Interface mutations in a nanobody designed against the G domain of Era

The starting design is a nanobody (VHH) of 119 residues, modelled against a largely helical face of the Era-type G domain of the GTPase Era from Buchnera aphidicola subsp. Acyrthosiphon pisum. All structures and outcomes described here come from computation, and none has been measured.

Target sequence: YCGHVIIVGKANVGKSTLLNNIIGKKISIVSRKKNTTQSNITGIKTEDNYQSIYIDTPGVVFDKNNNQMKHHKNNFYQTTQIATLIIFIIDRIDWTIHDEIILNEIKKTKIPILIIINKIDKISNKIILLPFINFLKKKIDFIEILPISAKKISNLILLKNIIKSYLPE

Starting binder sequence: QVQLQESGGGLVQAGGSLRLSCAASGYSLSNSNTAWYRQAPGKEREFVAAILLLGHTFYADSVKGRFTISRDNAKNTVYLQMNSLKPEDTAVYYCAADDVGSPDDPDYWGQGTQVTVSS

Predicted complex (target, then binder):
């Protein structure tokens, strides 16, 4: 089984930290050599007969007024031609215009979308988490929402199994 | 207090079927990611199947096509229908629930139910 997984999220959402938790000791490939020479950033996890190739897009707002942003957008669309899963990472319950822009672009792709709510261990009042999830359900049809806490490894087990189910033979 | 109670285990012949139940009290499974795990003697606990908050289901490769997980919110119960059972399925089966609304809290676990498949 081998497949490409796109990771998207606004700046400082914790993409690198999440990838470290998913991949384990492969951080050097992700942080890496800057396969970000305007190209996709990759991390690779190989486990048994499964290989997942992670394509990190920069925490880039798709801004049509900037030619440099056109280059990033073209790289994203090329990546969507090979990917079988999009992981959209949200910083706690902090939904901004940047998240809205990312959502609008990824929902055009028809690739299955997994939403991860990251850094939930830093939310002081968790009572707002279910209402926030209901808000997201109204915005897009996605395969699942998974809150992630640094304090609980069981979420990573579920996440790993979801990702495996989207890796083609 | 939150309790998960597994039931429906027992002895069955190879090729037979069992349905496990995980009933919750003190907590609503409609707000959880619920999973079944199993542990055979001398082996590590392994993932079997899960049903997530939005109803999506996932299975270990070893049980795909034979086992079906489902949730009945009215009965606050998650089921594991196990068909075409093999001796390799012999294990203690555990139900675990992850409260999505309080994701920092430890998972809730049942005490397990024994499944024994005779050849």
């Amino acid at each position: 089984y081998c497949g490409h997984v796109i990771i998207v999220g606004k700046a400082n959402v914790g993409k690198s930290t999440l990838l470290n938790n998913i991949i384990g000791k492969k951080i050097s490939i992700v942080s890496r050599k800057k396969n970000t020479t305007q190209s996709n950033i990759t991390g690779i996890k190989t486990e048994d007969n499964y290989q997942s190739i992670y394509i990190d897009t920069p925490g880039v707002v798709f801004d049509k007024n900037n030619n440099q942003m056109k280059h990033h957008k073209n790289n994203f669309y090329q990546t969507t031609q090979i990917a079988t899963l999009i992981i959209f990472i949200i910083d706690r319950i902090d939904w901004t215009i940047h998240d809205e822009i990312i959502l609008n672009e990824i929902k055009k792709t028809k690739i299955p979308i997994l939403i991860i709510i990251n850094k939930i261990d830093k939310i002081s009042n968790k009572i707002i988490l279910l209402p926030f999830i209901n808000f997201l359900k109204k915005k897009i049809d996605f395969i699942e929402i998974l809150p992630i806490s640094a304090k609980k490894i069981s979420n990573l087990i579920l996440l790993k199994n979801i990702i495996k189910s989207y890796l083609p033979e | 207090q939150v309790q998960l109670q597994e039931s429906g285990g027992g002895l069955v012949q190879a090729g037979g079927s069992l349905r496990l139940s995980c009933a919750a009290s003190g907590y609503s499974l409609s707000n959880s990611n619920t999973a079944w795990y199993r542990q055979a003697p001398g082996k590590e606990r392994e993932f079997v199947a899960a049903i997530l908050l939005l109803g999506h289901t996932f299975y270990a490769d070893s049980v795909k096509g034979r086992f079906t997980i489902s949730r009945d919110n009215a009965k606050n119960t998650v089921y594991l229908q196990m068909n075409s059972l093999k001796p390799e399925d012999t294990a203690v089966y555990y139900c675990a629930a992850d409260d999505v609304g309080s994701p920092d809290d430890p998972d809730y676990w049942g005490q397990g139910t024994q499944v024994t498949v005779s050849s």

Residues are numbered sequentially along each chain, not by an antibody scheme. In the binder's CDR2, Leu52 and Phe58 cover target Ile162, while Leu54 and His56 hydrogen-bond to target Glu144. CDR3 sets Val100 against target Pro147 and forms salt bridges from Asp98 and Asp107 to target Lys152. In CDR1, Asn31 and Asn33 touch target Leu130 and Leu158, respectively. Each variant is made from, and compared with, the best design so far, called the reference.

With phenylalanine 58 and aspartate 104 both changed to isoleucine, the binder is predicted to bind less tightly. Ile58 keeps target Ile162 but leaves Ser165. Ile104 cannot form the aspartate's hydrogen bond to target Ser149 and, in a shifted pose, lies against target Ser154, Asn155, Ile157 and Leu158. Binder Leu52 also loses target Ile162, so the new hydrophobic packing seems to come at the expense of the original fit.

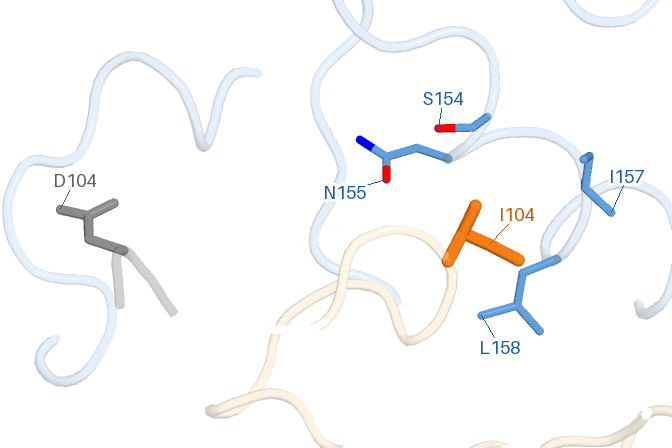
Aspartate 104 to isoleucine near target Ser154, Asn155, Ile157 and Leu158, with the old binder overlaid on the new pose (old side chain gray, new orange, target blue). These views use one predicted model apiece and draw its polar contacts as dashes; a bond that most other predictions lack is treated as absent in the text.

In this model, asparagine 33 to valine with phenylalanine 58 to asparagine appears to leave the binder worse at binding. No reliable pose emerges, so the new contacts cannot be read. Removing the aromatic ring from target Ile162 is a plausible cost, but it cannot be separated from the change beside target Leu158.

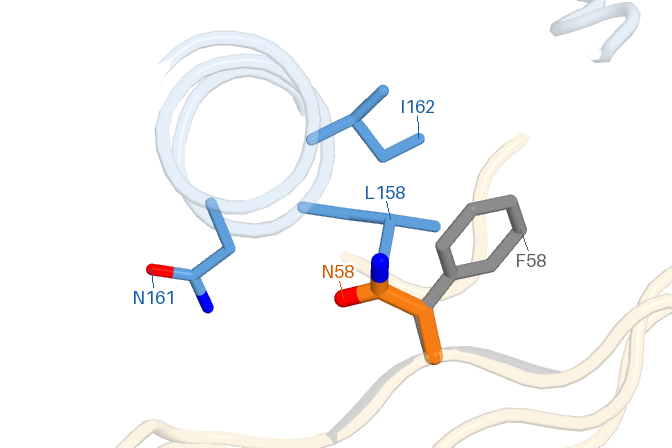
Phenylalanine 58 to asparagine near target Leu158, Asn161 and Ile162, with the old binder overlaid on the new pose.

Computed against the reference, histidine 56 to glycine with proline 106 to glutamine is about flat for binding. Gly56 gives up the histidine's hydrogen bonds to target Ile143 and Glu144, while Gln106 gains a backbone hydrogen bond to target Lys152. Loss and gain may cancel, and the starting design remains the reference.

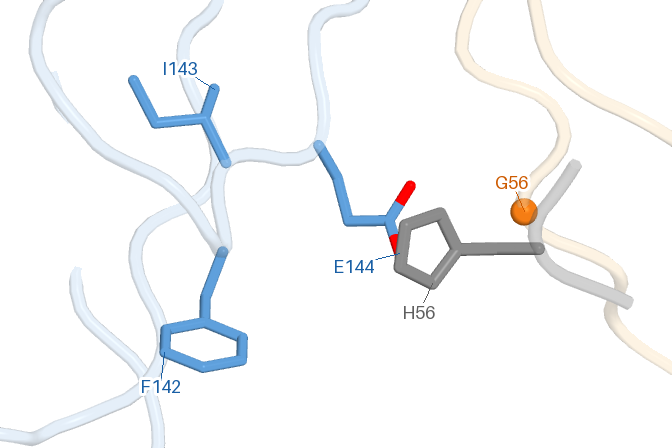
Histidine 56 to glycine beside target Phe142, Ile143 and Glu144.

Owing to histidine 56 to phenylalanine and aspartate 104 to tryptophan, the modelled complex weakens greatly. Both mutations put large hydrophobic rings where polar side chains had bonded to the target, at Ile143 and Glu144 and at Ser149. That mismatch may be responsible, although the pose is too uncertain to show it.

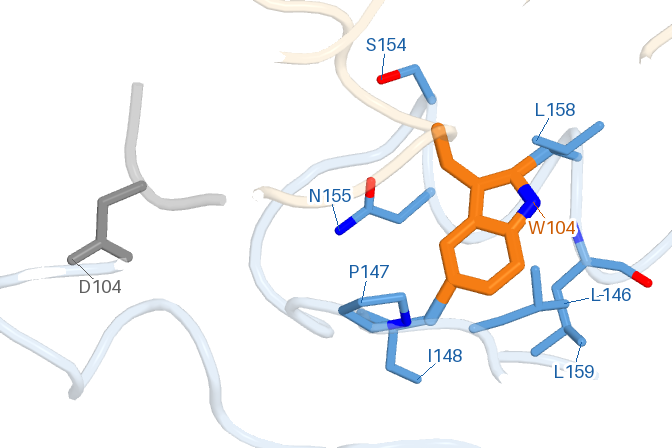
Aspartate 104 to tryptophan near target Leu146, Pro147, Asn155 and Leu158, with the old binder overlaid on the new pose.

For asparagine 31 to tryptophan with asparagine 33 to isoleucine, the computation gives much weaker binding. The asparagines rest on target Leu130 and Leu158, yet their more hydrophobic replacements yield no dependable placement of the binder. CDR1 may lack room for the added bulk.

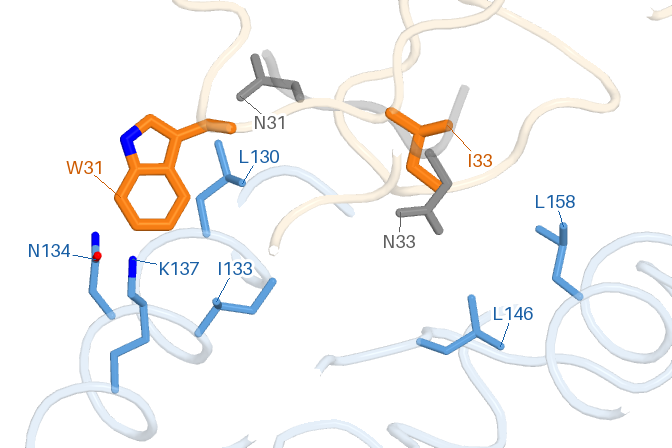
Asparagine 31 to tryptophan and asparagine 33 to isoleucine near target Leu130, Ile133, Leu146 and Leu158.

With histidine 56 to serine alone, the binder is predicted to bind more tightly. Ser56 preserves the hydrogen bonds to the backbone of target Ile143 and to Glu144, and adds packing and a backbone hydrogen bond with Glu144. A short hydroxyl side chain probably lets CDR2 approach this strand while still bonding to it, a combination that neither glycine nor phenylalanine offers. This variant becomes the reference.

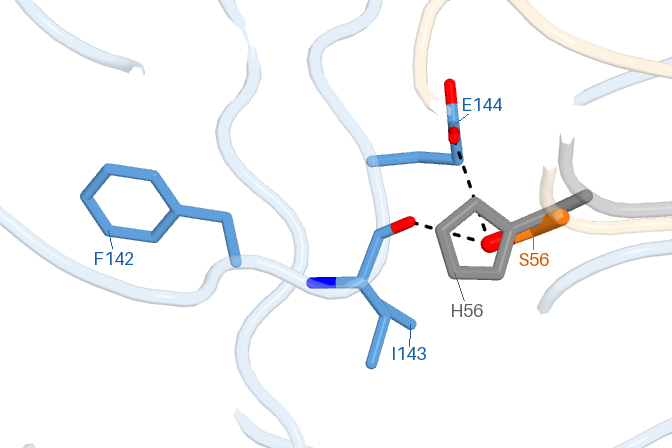
Histidine 56 to serine beside target Phe142, Ile143 and Glu144.

In this model, aspartate 98 to glutamate with aspartate 105 to arginine appears to leave binding no better or worse. Glu98 retains the salt bridge to target Lys152 and the hydrogen bond to target Asn155. Binder residue 105 holds that lysine through a backbone bond before and after, which may explain why charge reversal is tolerated here. Neither mutation is kept.

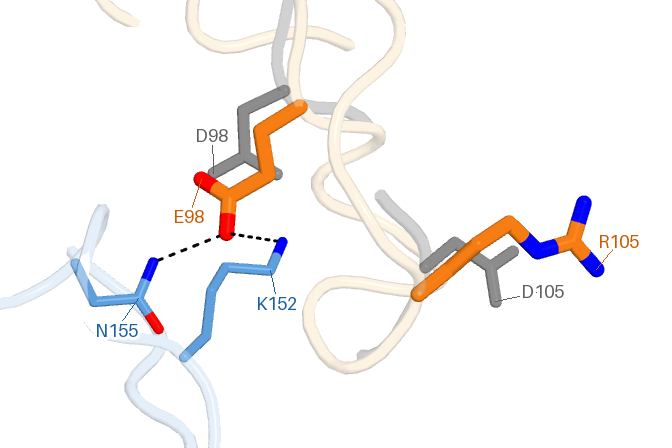
Aspartate 98 to glutamate and aspartate 105 to arginine beside target Lys152 and Asn155.

Relative to the reference, the computed effect of leucine 54 to histidine with aspartate 104 to glutamine is negative for binding. The pose shifts, and His54 leaves target Lys137 and Phe142 for Ile133 and Pro147, hydrogen-bonding to target Glu144 and Ile145. Gln104 finds no lasting partner, whereas the aspartate bonded to target Ser149 and formed a salt bridge with Lys126. The new CDR2 contacts apparently do not repay these losses.

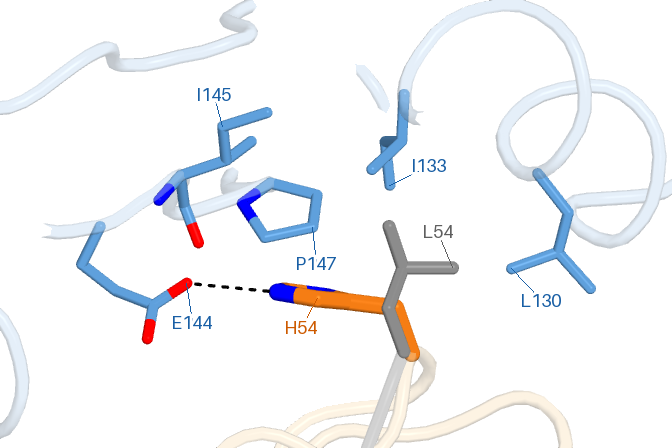
Leucine 54 to histidine near target Ile133, Glu144, Ile145 and Pro147, with the old binder overlaid on the new pose.

Owing to valine 100 to isoleucine and glycine 101 to leucine, the modelled complex strengthens. Ile100 stays on target Pro147 and exchanges Leu130 for Leu129. Leu101 covers target Ile127 and Leu130, which the glycine only grazed. Fuller burial of this hydrophobic patch is the likely benefit, and both mutations enter the reference.

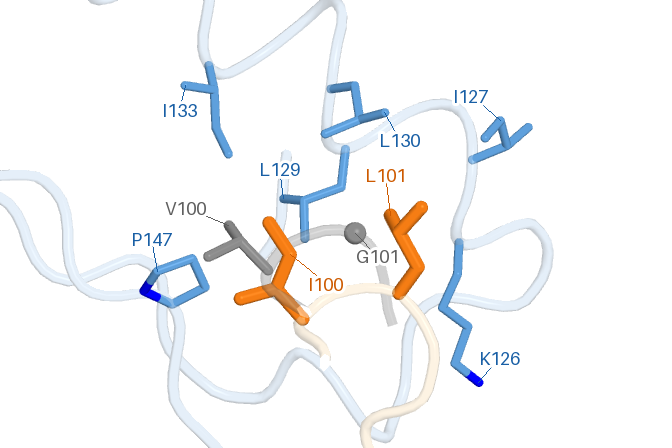
Valine 100 to isoleucine and glycine 101 to leucine near target Ile127, Leu129, Leu130 and Pro147.

For asparagine 33 to isoleucine with phenylalanine 58 to tyrosine, computed binding is essentially unaltered. Tyr58 lies on target Ile162 and Ser165 as the phenylalanine did, while Ile33 only skims target Leu158, where the asparagine had packed. Contacts elsewhere are both gained and lost, and the reference stands.

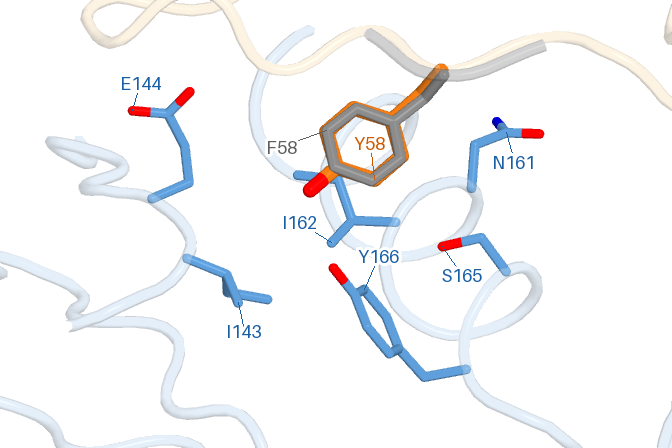
Phenylalanine 58 to tyrosine near target Asn161, Ile162, Ser165 and Tyr166.

With asparagine 33 to isoleucine and isoleucine 100 back to valine, the binder is predicted to bind less tightly. Ile33 again makes little contact, Val100 loosens from target Leu129 and Pro147, and binder Leu52 loses target Leu158 and Ile162. Comparison with the preceding variant suggests that the extra carbon of Ile100 matters, although the two also differ at binder position 58.

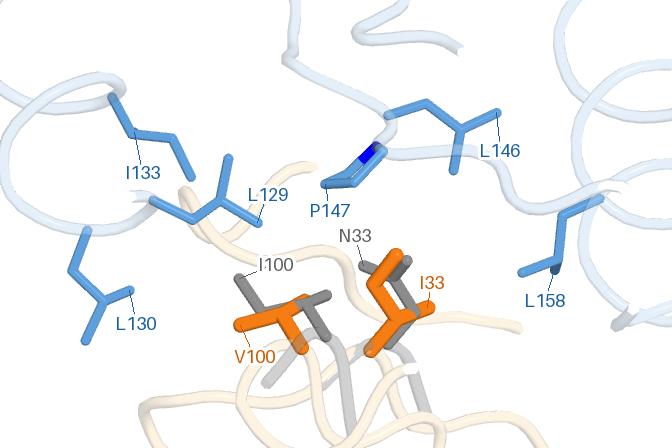
Isoleucine 100 to valine and asparagine 33 to isoleucine near target Leu129, Leu146, Pro147 and Leu158.

In this model, phenylalanine 58 to tyrosine with proline 106 to isoleucine appears to leave the binder better at binding. Their own contacts do not explain this, since Tyr58 keeps the same partners and Ile106, like the proline, hardly reaches target Lys152. Elsewhere, binder Asp99 and Ser102 gain backbone hydrogen bonds to target Lys152 and Lys126, respectively, and binder Asp105 meets target Asp121, while binder Ser56 loses part of its hold. CDR3 may settle differently without the proline, but neither mutation is tested alone. Both are carried forward.

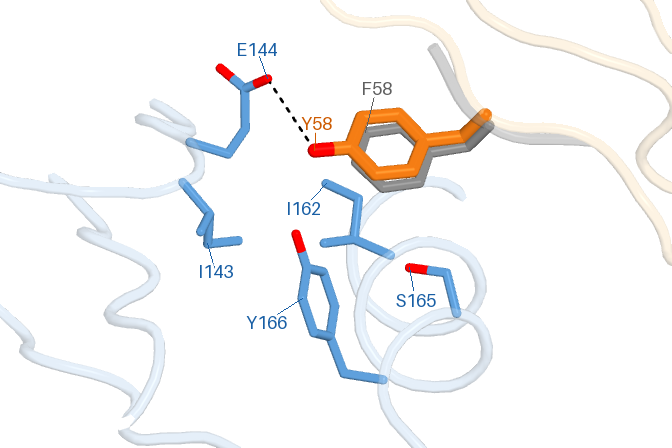
Phenylalanine 58 to tyrosine near target Glu144, Ile162, Ser165 and Tyr166.

Computed against this reference, isoleucine 100 to tryptophan with aspartate 105 to tyrosine is negative for binding. Trp100 reaches beyond target Pro147 to Ile120, Leu129 and Ile133, and Tyr105 hydrogen-bonds to target Asn155 and the Ser149 backbone. However, the salt bridge that Asp105 now makes with target Lys126 disappears. That charge pair may be worth more than the broader aromatic packing.

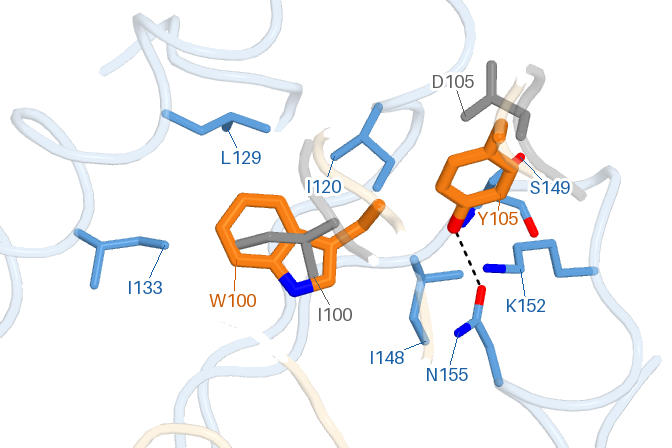
Aspartate 105 to tyrosine and isoleucine 100 to tryptophan near target Ile120, Leu129, Ser149 and Asn155.

Owing to isoleucine 100 to glutamate and aspartate 107 to glutamine, the modelled complex weakens sharply. Without a trustworthy pose, the reasons can only be inferred. Glu100 would bring a charge to the nonpolar surface around target Pro147, and Gln107 may disrupt the aspartate's hydrogen bonds to target Ile153 and Ser154.

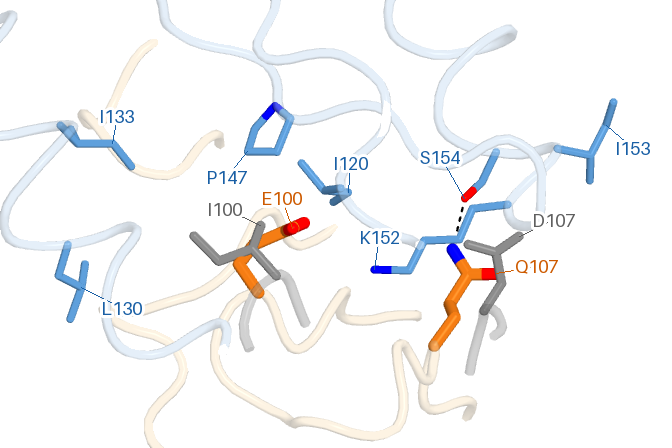
Isoleucine 100 to glutamate and aspartate 107 to glutamine near target Pro147, Lys152, Ile153 and Ser154.

For asparagine 33 to serine with aspartate 105 to tyrosine, the computation gives weaker binding. Ser33 scarcely reaches target Leu158. Tyr105 lies against target Ile120, Pro147, Ile148 and Lys152 but again forfeits the salt bridge to Lys126. Binder Asp98, Asp99 and Ser102 lose hydrogen bonds, although Ser56 recovers its earlier ones. Both tyrosine variants thus suggest a cost to disturbing the polar network of CDR3.

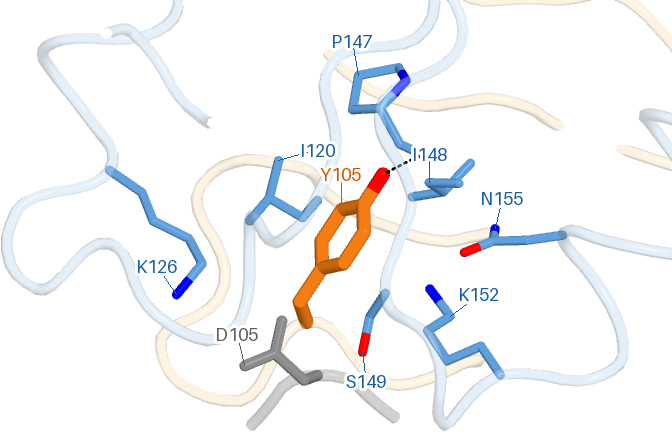
Aspartate 105 to tyrosine near target Ile120, Lys126, Pro147, Ser149 and Lys152.

The best design overall combines histidine 56 to serine, phenylalanine 58 to tyrosine, valine 100 to isoleucine, glycine 101 to leucine and proline 106 to isoleucine. It is predicted to bind far better than the starting design, with moderate confidence in the modelled interface.

Final binder sequence: QVQLQESGGGLVQAGGSLRLSCAASGYSLSNSNTAWYRQAPGKEREFVAAILLLGSTYYADSVKGRFTISRDNAKNTVYLQMNSLKPEDTAVYYCAADDILSPDDIDYWGQGTQVTVSS

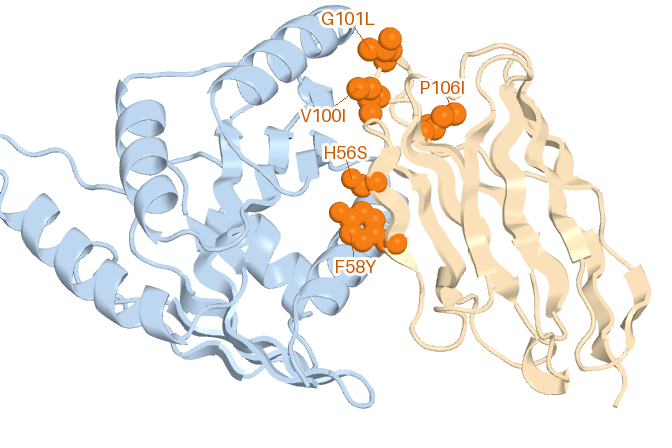
The whole final complex, with the target pale blue, the binder pale orange and the side chains that differ from the start as orange spheres.

Against this target, the predictions favor hydrophobic packing bordered by compact polar residues. Binder Ile100 and Leu101 supply medium-sized aliphatic side chains for target Pro147, Ile127 and Leu130. Binder Leu52 and an aromatic ring at 58 cover target Ile162, with Leu54 on target Phe142 and framework Tyr37 and Phe47 on target Ile157. A small hydrogen-bonding residue suits binder position 56 beside target Glu144, and serine there is the only gain traced to a single mutation. Acidic residues at binder positions 98, 105 and 107 complement target Lys126, Ser149, Lys152 and Ser154. Isoleucine at 106 is favored together with Tyr58, perhaps through loop shape.

The changes to avoid are less certain, because all come in pairs. The predictions disfavor bulky hydrophobic rings at binder positions 31, 56, 100, 104 and 105, a negative charge at 100, histidine at 54, loss of the ring at 58, and the replacements tried for Asp104. No variant that alters binder Asn33 improves predicted binding. Added packing tends to fare poorly when it displaces an existing salt bridge or hydrogen-bond network.